User: The target is 4-oxalocrotonate tautomerase from Alphaproteobacteria.

Target sequence: MPSVRIVTGEWARDRCTELIEAVQAAMVSTIKIPDWDRDITVDVYDATRRAVPTGKSDRFTRVEIKLFSGRSIEAKRALYRAIVDNLAALGVPELETKIILVEVPTPNWGLRGGIAGSEIEIGFKLDV

Starting minibinder: GKTALEKLNELMKEATEDGDKEVIELVWDIYEYFSMQGDNPDEEEYDEYVEKARAILEENRARR

In silico complex, binder last:
């Protein structure tokens, strides 16, 4: 159930779909979400609207991921590596990818038209 | 063998191909419910829900 924001510069204006696929593929391979679970946006800013860390280029890319709590540190490490590698294949230097995970407890997700994630039920029961 | 999530992925693909909105919604319900368990969902329970949703898809196919 990850919700993702990718923030980068003008170099990517016509490449946003590639960025989406790169991050989606990383999540599919490392935290085992299905490919149809897709909630990714890309924000492209010119140099008048963002500052990058000293020594970084217009290719500096921040990936912000909100997800349910409970992923292991091993899963997180694999995710970070996969994102860095996939973005490097698109030309984001490895040292210019910054990843922020925000773990959100299940009550703080409003899903299915306004139901807290902790209160979600499956539409049928296994008991008979 | 296949994990419950792998089976669920196959089910979503088939339900989408069939245009089976009932099963697509059940797949989302199952996926969301078990995603709250983090990295280690109860695999036996997960598999049982997936197999039940599979049975519904097959029943719907039989009615076509």
């Amino acid at each position: 159930m990850p919700s993702v924001r990718i923030v980068t510069g003008e170099w990517a204006r016509d490449r946003c779909t590639e960025l989406i696929e790169a991050v989606q593929a990383a999540m599919v391979s490392t935290i085992k979400i299905p490919d149809w679970d897709r909630d990714i946006t890309v924000d492209v800013y010119d140099a008048t609207r963002r500052a990058v860390p000293t020594g970084k280029s217009d290719r500096f890319t921040r990936v912000e991921i909100k997800l349910f709590s409970g992923r292991s540190i091993e899963a997180k490490r694999a995710l970070y590596r996969a994102i860095v590698d996939n973005l490097a294949a698109l030309g984001v230097p490895e040292l210019e990818t910054k990843i922020i995970l925000v773990e959100v407890p299940t009550p703080n997700w409003g899903l299915r038209g306004g139901i807290a994630g902790s209160e979600i039920e499956i539409g049928f029961k296994l008991d008979v | 063998g296949k994990t419950a999530l792998e089976k669920l992925n196959e089910l979503m693909k088939e339900a989408t191909e069939d245009g089976d909105k009932e099963v697509i919604e059940l797949v989302w319900d199952i996926y969301e419910y078990f995603s709250m368990q983090g990295d280690n969902p109860d695999e036996e329970e997960y598999d049982e829900y997936v197999e039940k949703a599979r049975a519904i898809l097959e029943e719907n196919r039989a009615r076509r």

Advisor: Every structure and binding effect described here is predicted by computation, not measured.

User: What does S35D, in the binder's second helix, do in the first round?

Advisor: The modelled interface improves. Ser35 simply rests against the target's Phe68. Asp35 keeps that contact while adding a salt bridge to target Arg71 and a hydrogen bond to the backbone of target Met1. A carboxylate probably suits this spot because it can engage both partners. S35D enters the working design.

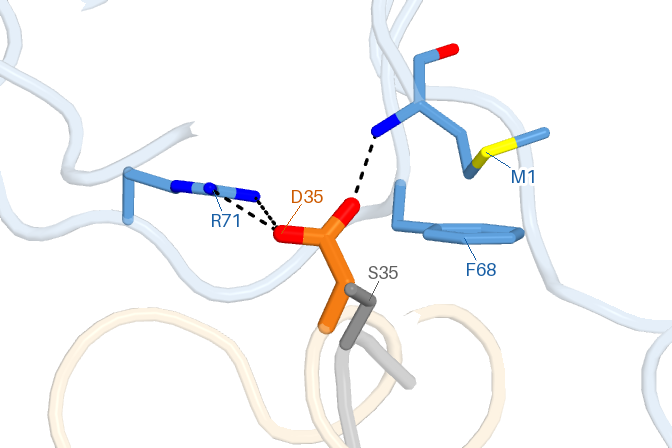
S35D is shown with the old side chain in gray, the new one in orange, and target Met1, Phe68 and Arg71 in blue. The close-ups each come from a single predicted structure, whose polar contacts are dashed; the text counts only contacts that most of the models share.

User: What about Y49F, in the third helix?

Advisor: The modelled interface is about the same, so Tyr49 stays. Tyrosine lies against target Ile122, Phe124 and Leu126, and phenylalanine loses only Phe124. The hydroxyl appears dispensable.

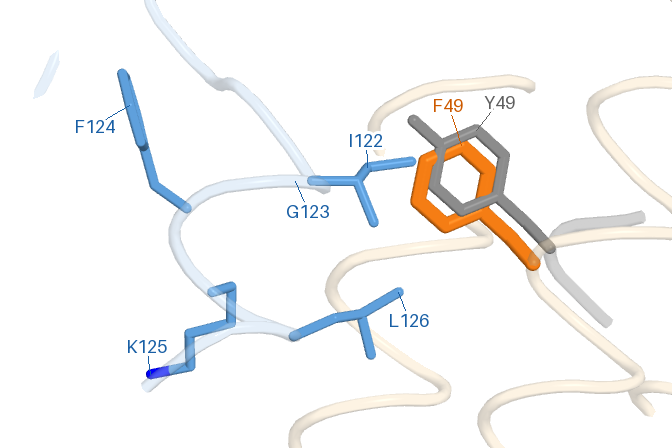
Y49F is shown beside the target stretch from Ile122 to Leu126.

User: And N9Y, in the first helix?

Advisor: The modelled interface deteriorates. Asn9 donates or accepts a hydrogen bond at target Trp36, whereas Tyr9 only leans on that residue and target Pro34. The added bulk seems a poor trade for the polar contact, and Asn9 is kept.

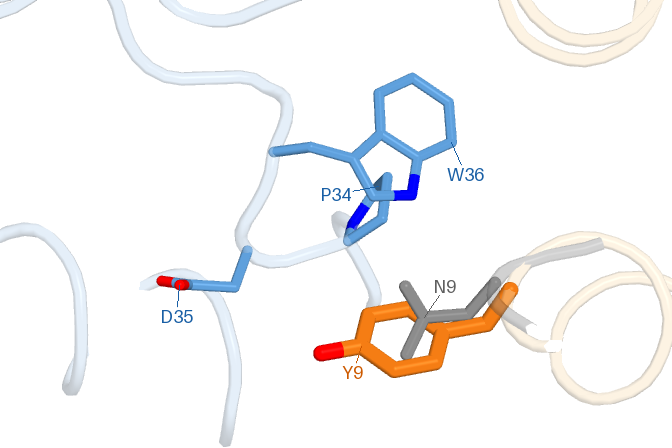
N9Y is shown with target Pro34, Asp35 and Trp36.

User: How does G38S fare, in the loop after the second helix?

Advisor: It makes the modelled interface deteriorate. Gly38 grazes target Ser69, Gly70 and Arg71, while Ser38 brushes only Phe68, and binder Asp39 stops resting on target Ser72. Glycine may allow a loop shape that serine disfavors. Gly38 remains.

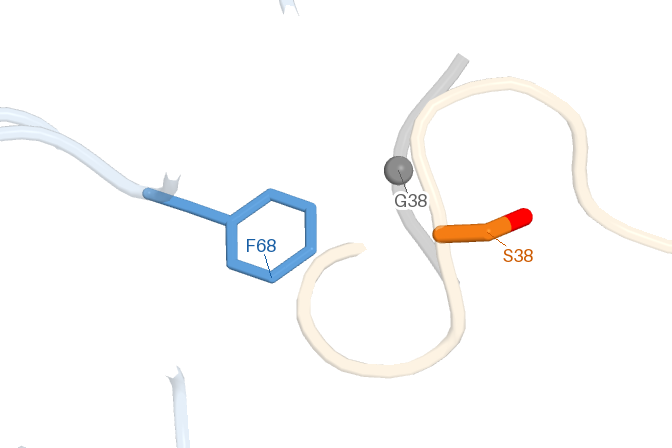
G38S is shown near target Phe68, with the old binder overlaid on the new pose.

User: What happens with E45L, in the third helix?

Advisor: The modelled interface holds steady, and the replacement is set aside. Glu45 hardly reaches target Leu126, and Leu45 finds no lasting partner. Binder Ile56 also loses touch with target Phe124, at no evident cost.

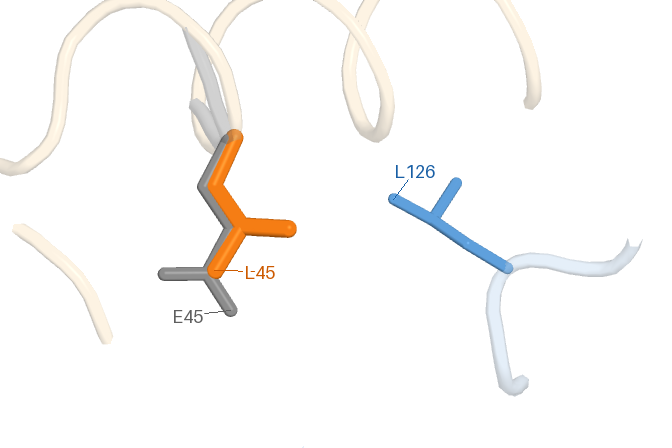
E45L is shown with target Leu126.

User: And E48V, a turn further along?

Advisor: There is no real change in the modelled interface. Glu48 lies against target Leu126, while the shorter valine makes no steady contact, suggesting that this touch matters little. The working design keeps Glu48.

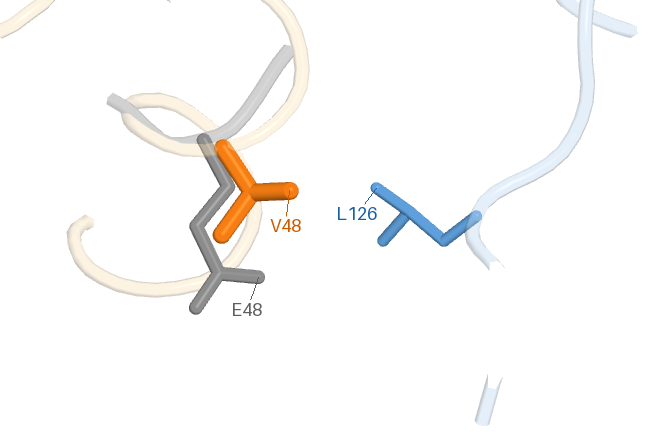
E48V is shown alongside target Leu126.

User: What does M12Q do in the first helix?

Advisor: It leaves the modelled interface much as it was. Both side chains sit against target Trp36, so glutamine's similar reach may be enough despite its polarity. Met12 stays.

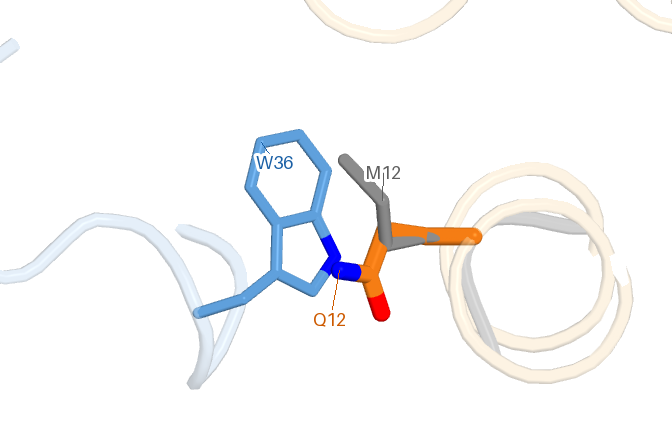
M12Q is shown next to target Trp36.

User: This round pairs E25D with D29L, both in the second helix. What follows?

Advisor: The modelled interface improves, and both are carried forward. Asp29 has a salt bridge and a backbone hydrogen bond with target Arg112. Leu29 gives these up but still nestles against target Arg112 and Ile122. Meanwhile Asp25 forms its own salt bridge to that arginine, where Glu25 has no steady contact. The pair plausibly divides the work, with charge at 25 and nonpolar packing at 29, but this round cannot credit either alone.

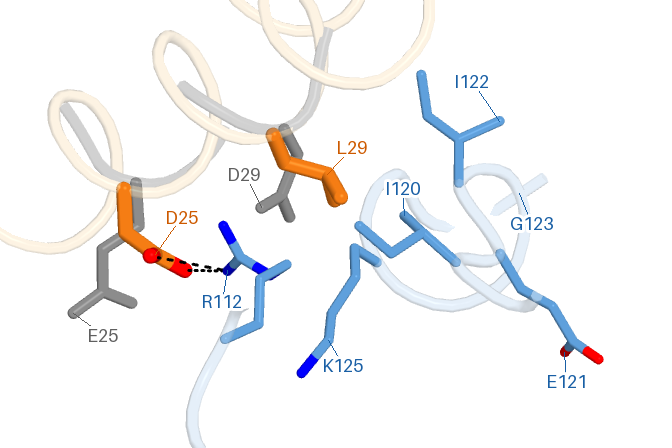
D29L and E25D are shown with target Arg112, Ile122 and nearby residues.

User: What about L8F in the first helix together with L26N in the second?

Advisor: With this pair the modelled interface deteriorates, so neither is kept. Phe8 presses on target Trp36, which Leu8 only skims. Leu26 contacts target Leu126, whereas Asn26 meets Phe124 instead, and binder Glu32 gains packing against target Arg112. A polar amide may suit that hydrophobic stretch poorly, but the two replacements cannot be judged separately.

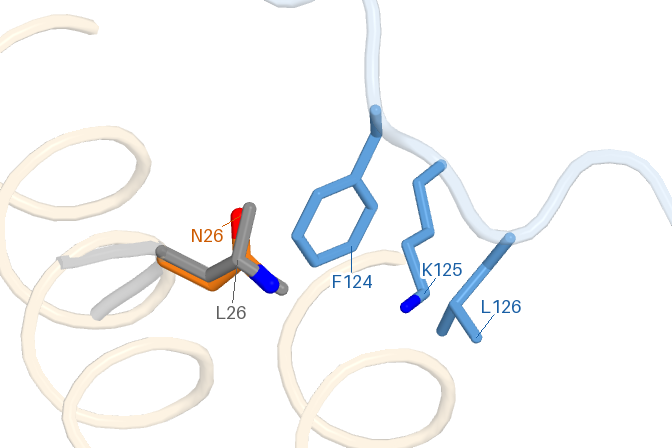
L26N is shown with target Phe124, Lys125 and Leu126.

User: How does V27T, in the second helix, turn out?

Advisor: The modelled interface is essentially unchanged. Threonine has nearly valine's shape and likewise touches target Trp36, and binder Leu8 now settles against that ring too. Val27 is retained.

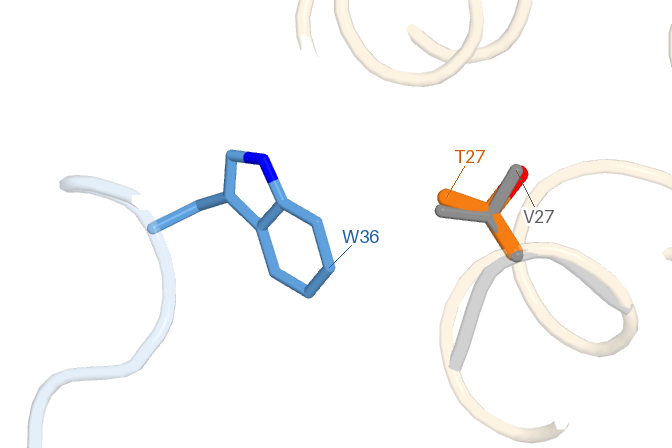
V27T is shown beside target Trp36.

User: And M36I, near the end of that helix?

Advisor: Here the modelled interface deteriorates. Met36 spans target Phe68, Thr106 and Gly117, but Ile36 misses Gly117. Although binder Glu32 gains packing on target Arg112, the shorter, branched isoleucine seems to fill this site less well. Met36 stays.

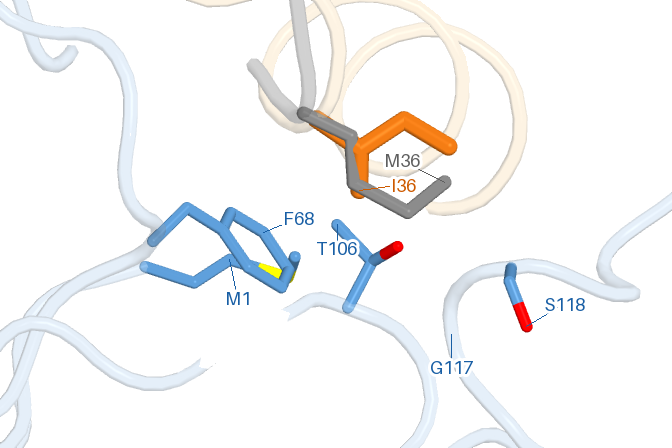
M36I is shown among target Met1, Phe68, Thr106, Gly117 and Ser118.

User: What comes of L5D, early in the first helix?

Advisor: The modelled interface stays level. Leu5 lies along target Lys32, while Asp5 scarcely reaches it and forms no salt bridge despite the opposite charge. Leu5 remains.

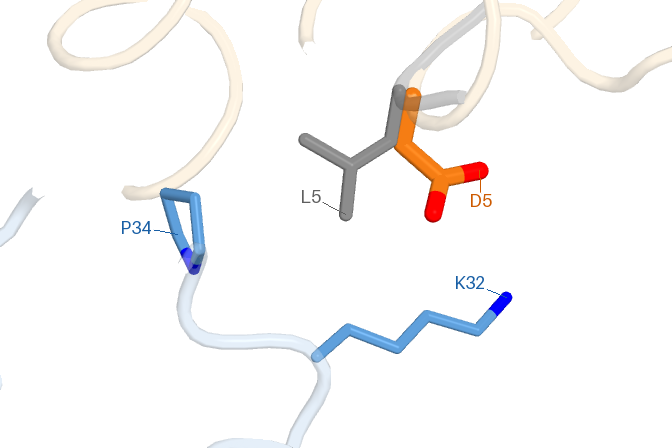
L5D is shown with target Lys32 and Pro34.

User: Back in the second helix, what does L29E do?

Advisor: The modelled interface deteriorates. Glu29 gains a salt bridge to target Arg112 and a hydrogen bond to the backbone of target Gly123. However, it loses leucine's contact with target Ile122, and binder Asp25 loses its bridge to Arg112. The two acids may compete for the arginine while nonpolar packing is sacrificed. Leu29 is kept.

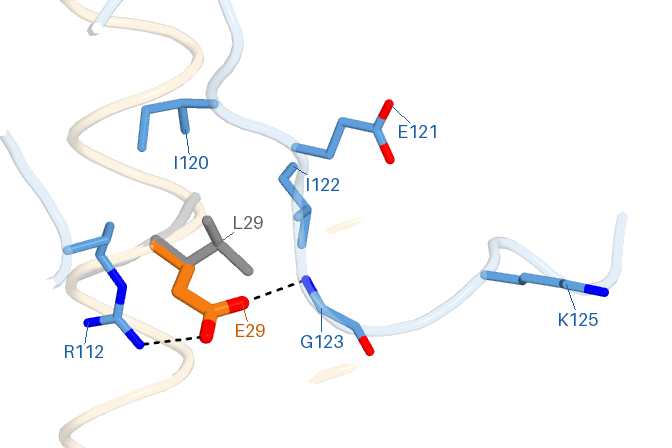
L29E is shown with target Arg112, Ile122, Gly123 and their neighbors.

User: And E32V, in the same helix?

Advisor: This replacement improves the modelled interface and joins the working design. Glu32 touches target Met1 and forms a salt bridge with target Arg112. Val32 drops the bridge and fits against both Met1 and Phe68 of the target. A compact nonpolar side chain probably suits those hydrophobic partners better, with binder Asp25 still available to pair with the arginine.

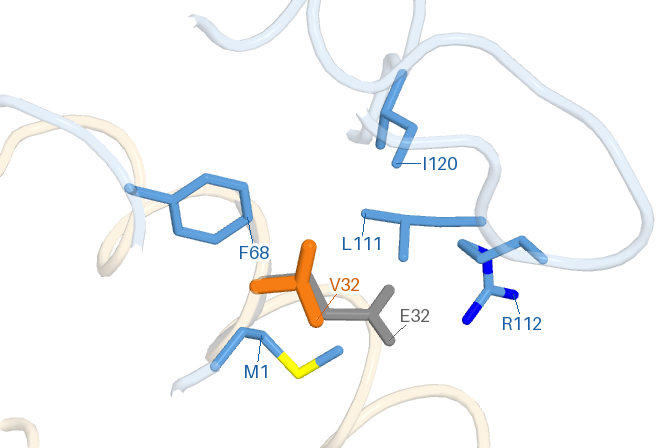
E32V is shown with target Met1, Phe68, Leu111, Arg112 and Ile120.

User: What about E59P, late in the third helix?

Advisor: It makes no appreciable difference to the modelled interface. Neither residue has a steady contact with the target, which may be why even a helix breaker is tolerated. Glu59 stays.

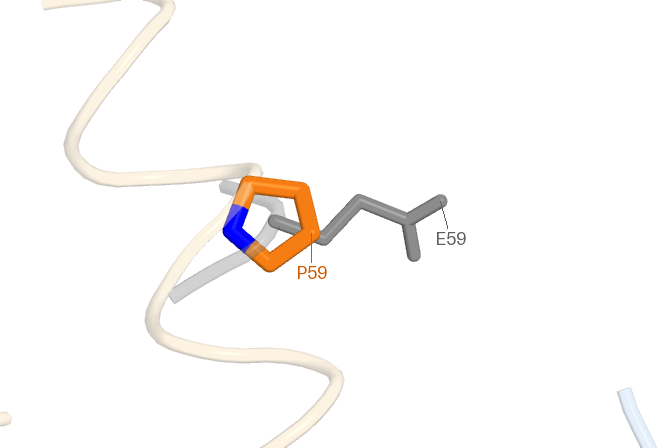
E59P is shown with no target residue close enough to draw.

User: How does Y33S fare in the second helix?

Advisor: The modelled interface remains about the same. Serine, like tyrosine, touches target Ile122. Binder Phe34 loses its contact with Ile122, binder Tyr49 loses target Gly123, and binder Asp35 comes near the like-charged target Asp37. The contacts do not explain why this costs so little. Tyr33 is retained.

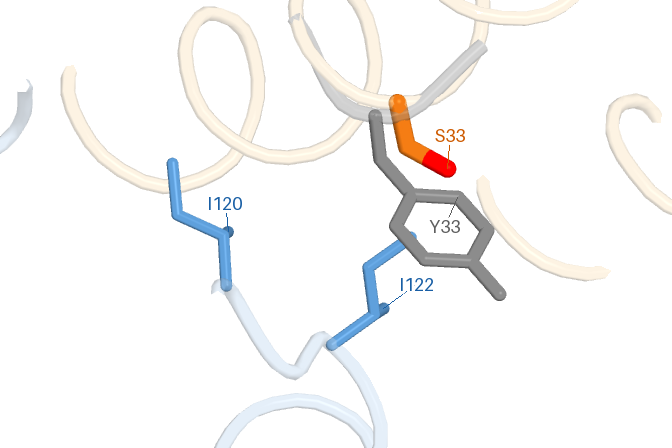
Y33S is shown with target Ile120 and Ile122.

User: What does L29I do?

Advisor: The modelled interface is effectively unchanged, so Leu29 stays. Isoleucine keeps the contacts with target Arg112 and Ile122 but not Lys125. Nearby packing reshuffles: for example, binder Leu26 and Ile30 leave target Leu126 for Phe124 and Ile122, respectively. Set beside the glutamate result, this suggests that nonpolar character matters more here than exact shape.

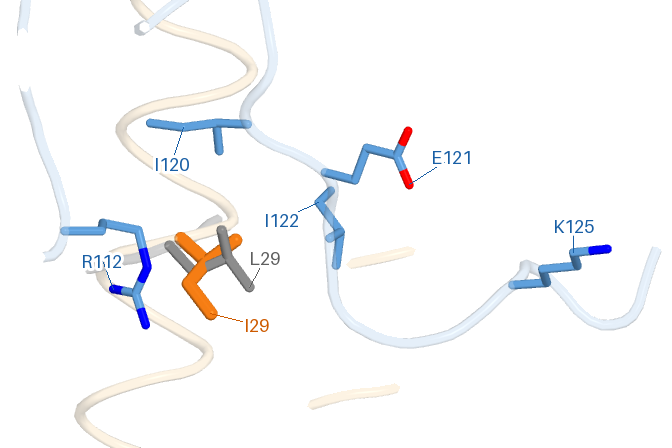
L29I is shown with target Arg112, Ile120, Glu121, Ile122 and Lys125.

User: And L5M in the first helix, combined with E59P in the third?

Advisor: The modelled interface holds about even, and neither is adopted. Leu5 touches target Lys32 and Pro34, while Met5 keeps only Pro34. Position 59 still has no steady partner. Binder Lys52 loses its salt bridge to target Asp127, with no apparent penalty.

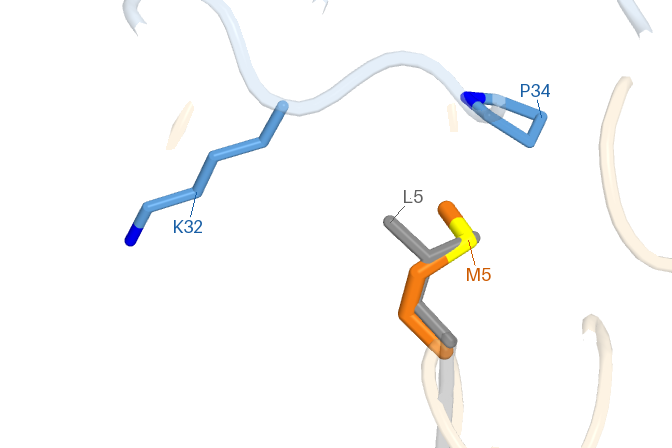
L5M is shown beside target Lys32 and Pro34.

User: Which design is best overall?

Advisor: It is the working design carrying E25D, D29L, E32V and S35D: GKTALEKLNELMKEATEDGDKEVIDLVWLIYVYFDMQGDNPDEEEYDEYVEKARAILEENRARR

Its modelled interface improves greatly on that of the starting design and is predicted with confidence.

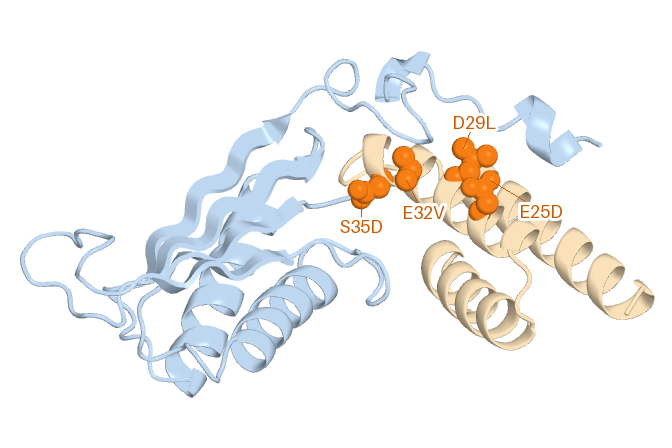
The whole final complex is shown with the target in pale blue, the binder in pale orange, and the side chains that differ from the start as orange spheres.

User: So what does this target want from a binder?

Advisor: The predictions favor an interface carried by the binder's second helix, with acids flanking a nonpolar middle. Binder Asp35 pairs with target Arg71 and bonds to the Met1 backbone. Binder Asp25, introduced only together with Leu29, pairs with target Arg112. Between them, the favored choices are leucine or isoleucine at 29 against target Arg112 and Ile122, and valine at 32 against target Met1 and Phe68. Just beyond, a long, flexible methionine at 36 reaches target Gly117, and glycine is preferred at loop position 38.

Around target Trp36, the predictions favor a hydrogen-bonding asparagine at binder position 9. Binder Trp28 and Tyr31 also contact target Met1, Trp36 and Asp37, and binder Asp39 engages target Gly70 through Ser72, though no round tests their importance. Binder positions 5, 12, 27, 33, 45, 48, 49 and 59 tolerate the replacements tried without benefiting.

The predictions argue against glutamate at 29 or 32, even though each can form a salt bridge, and against tyrosine at 9, isoleucine at 36, serine at 38, and phenylalanine at 8 combined with asparagine at 26.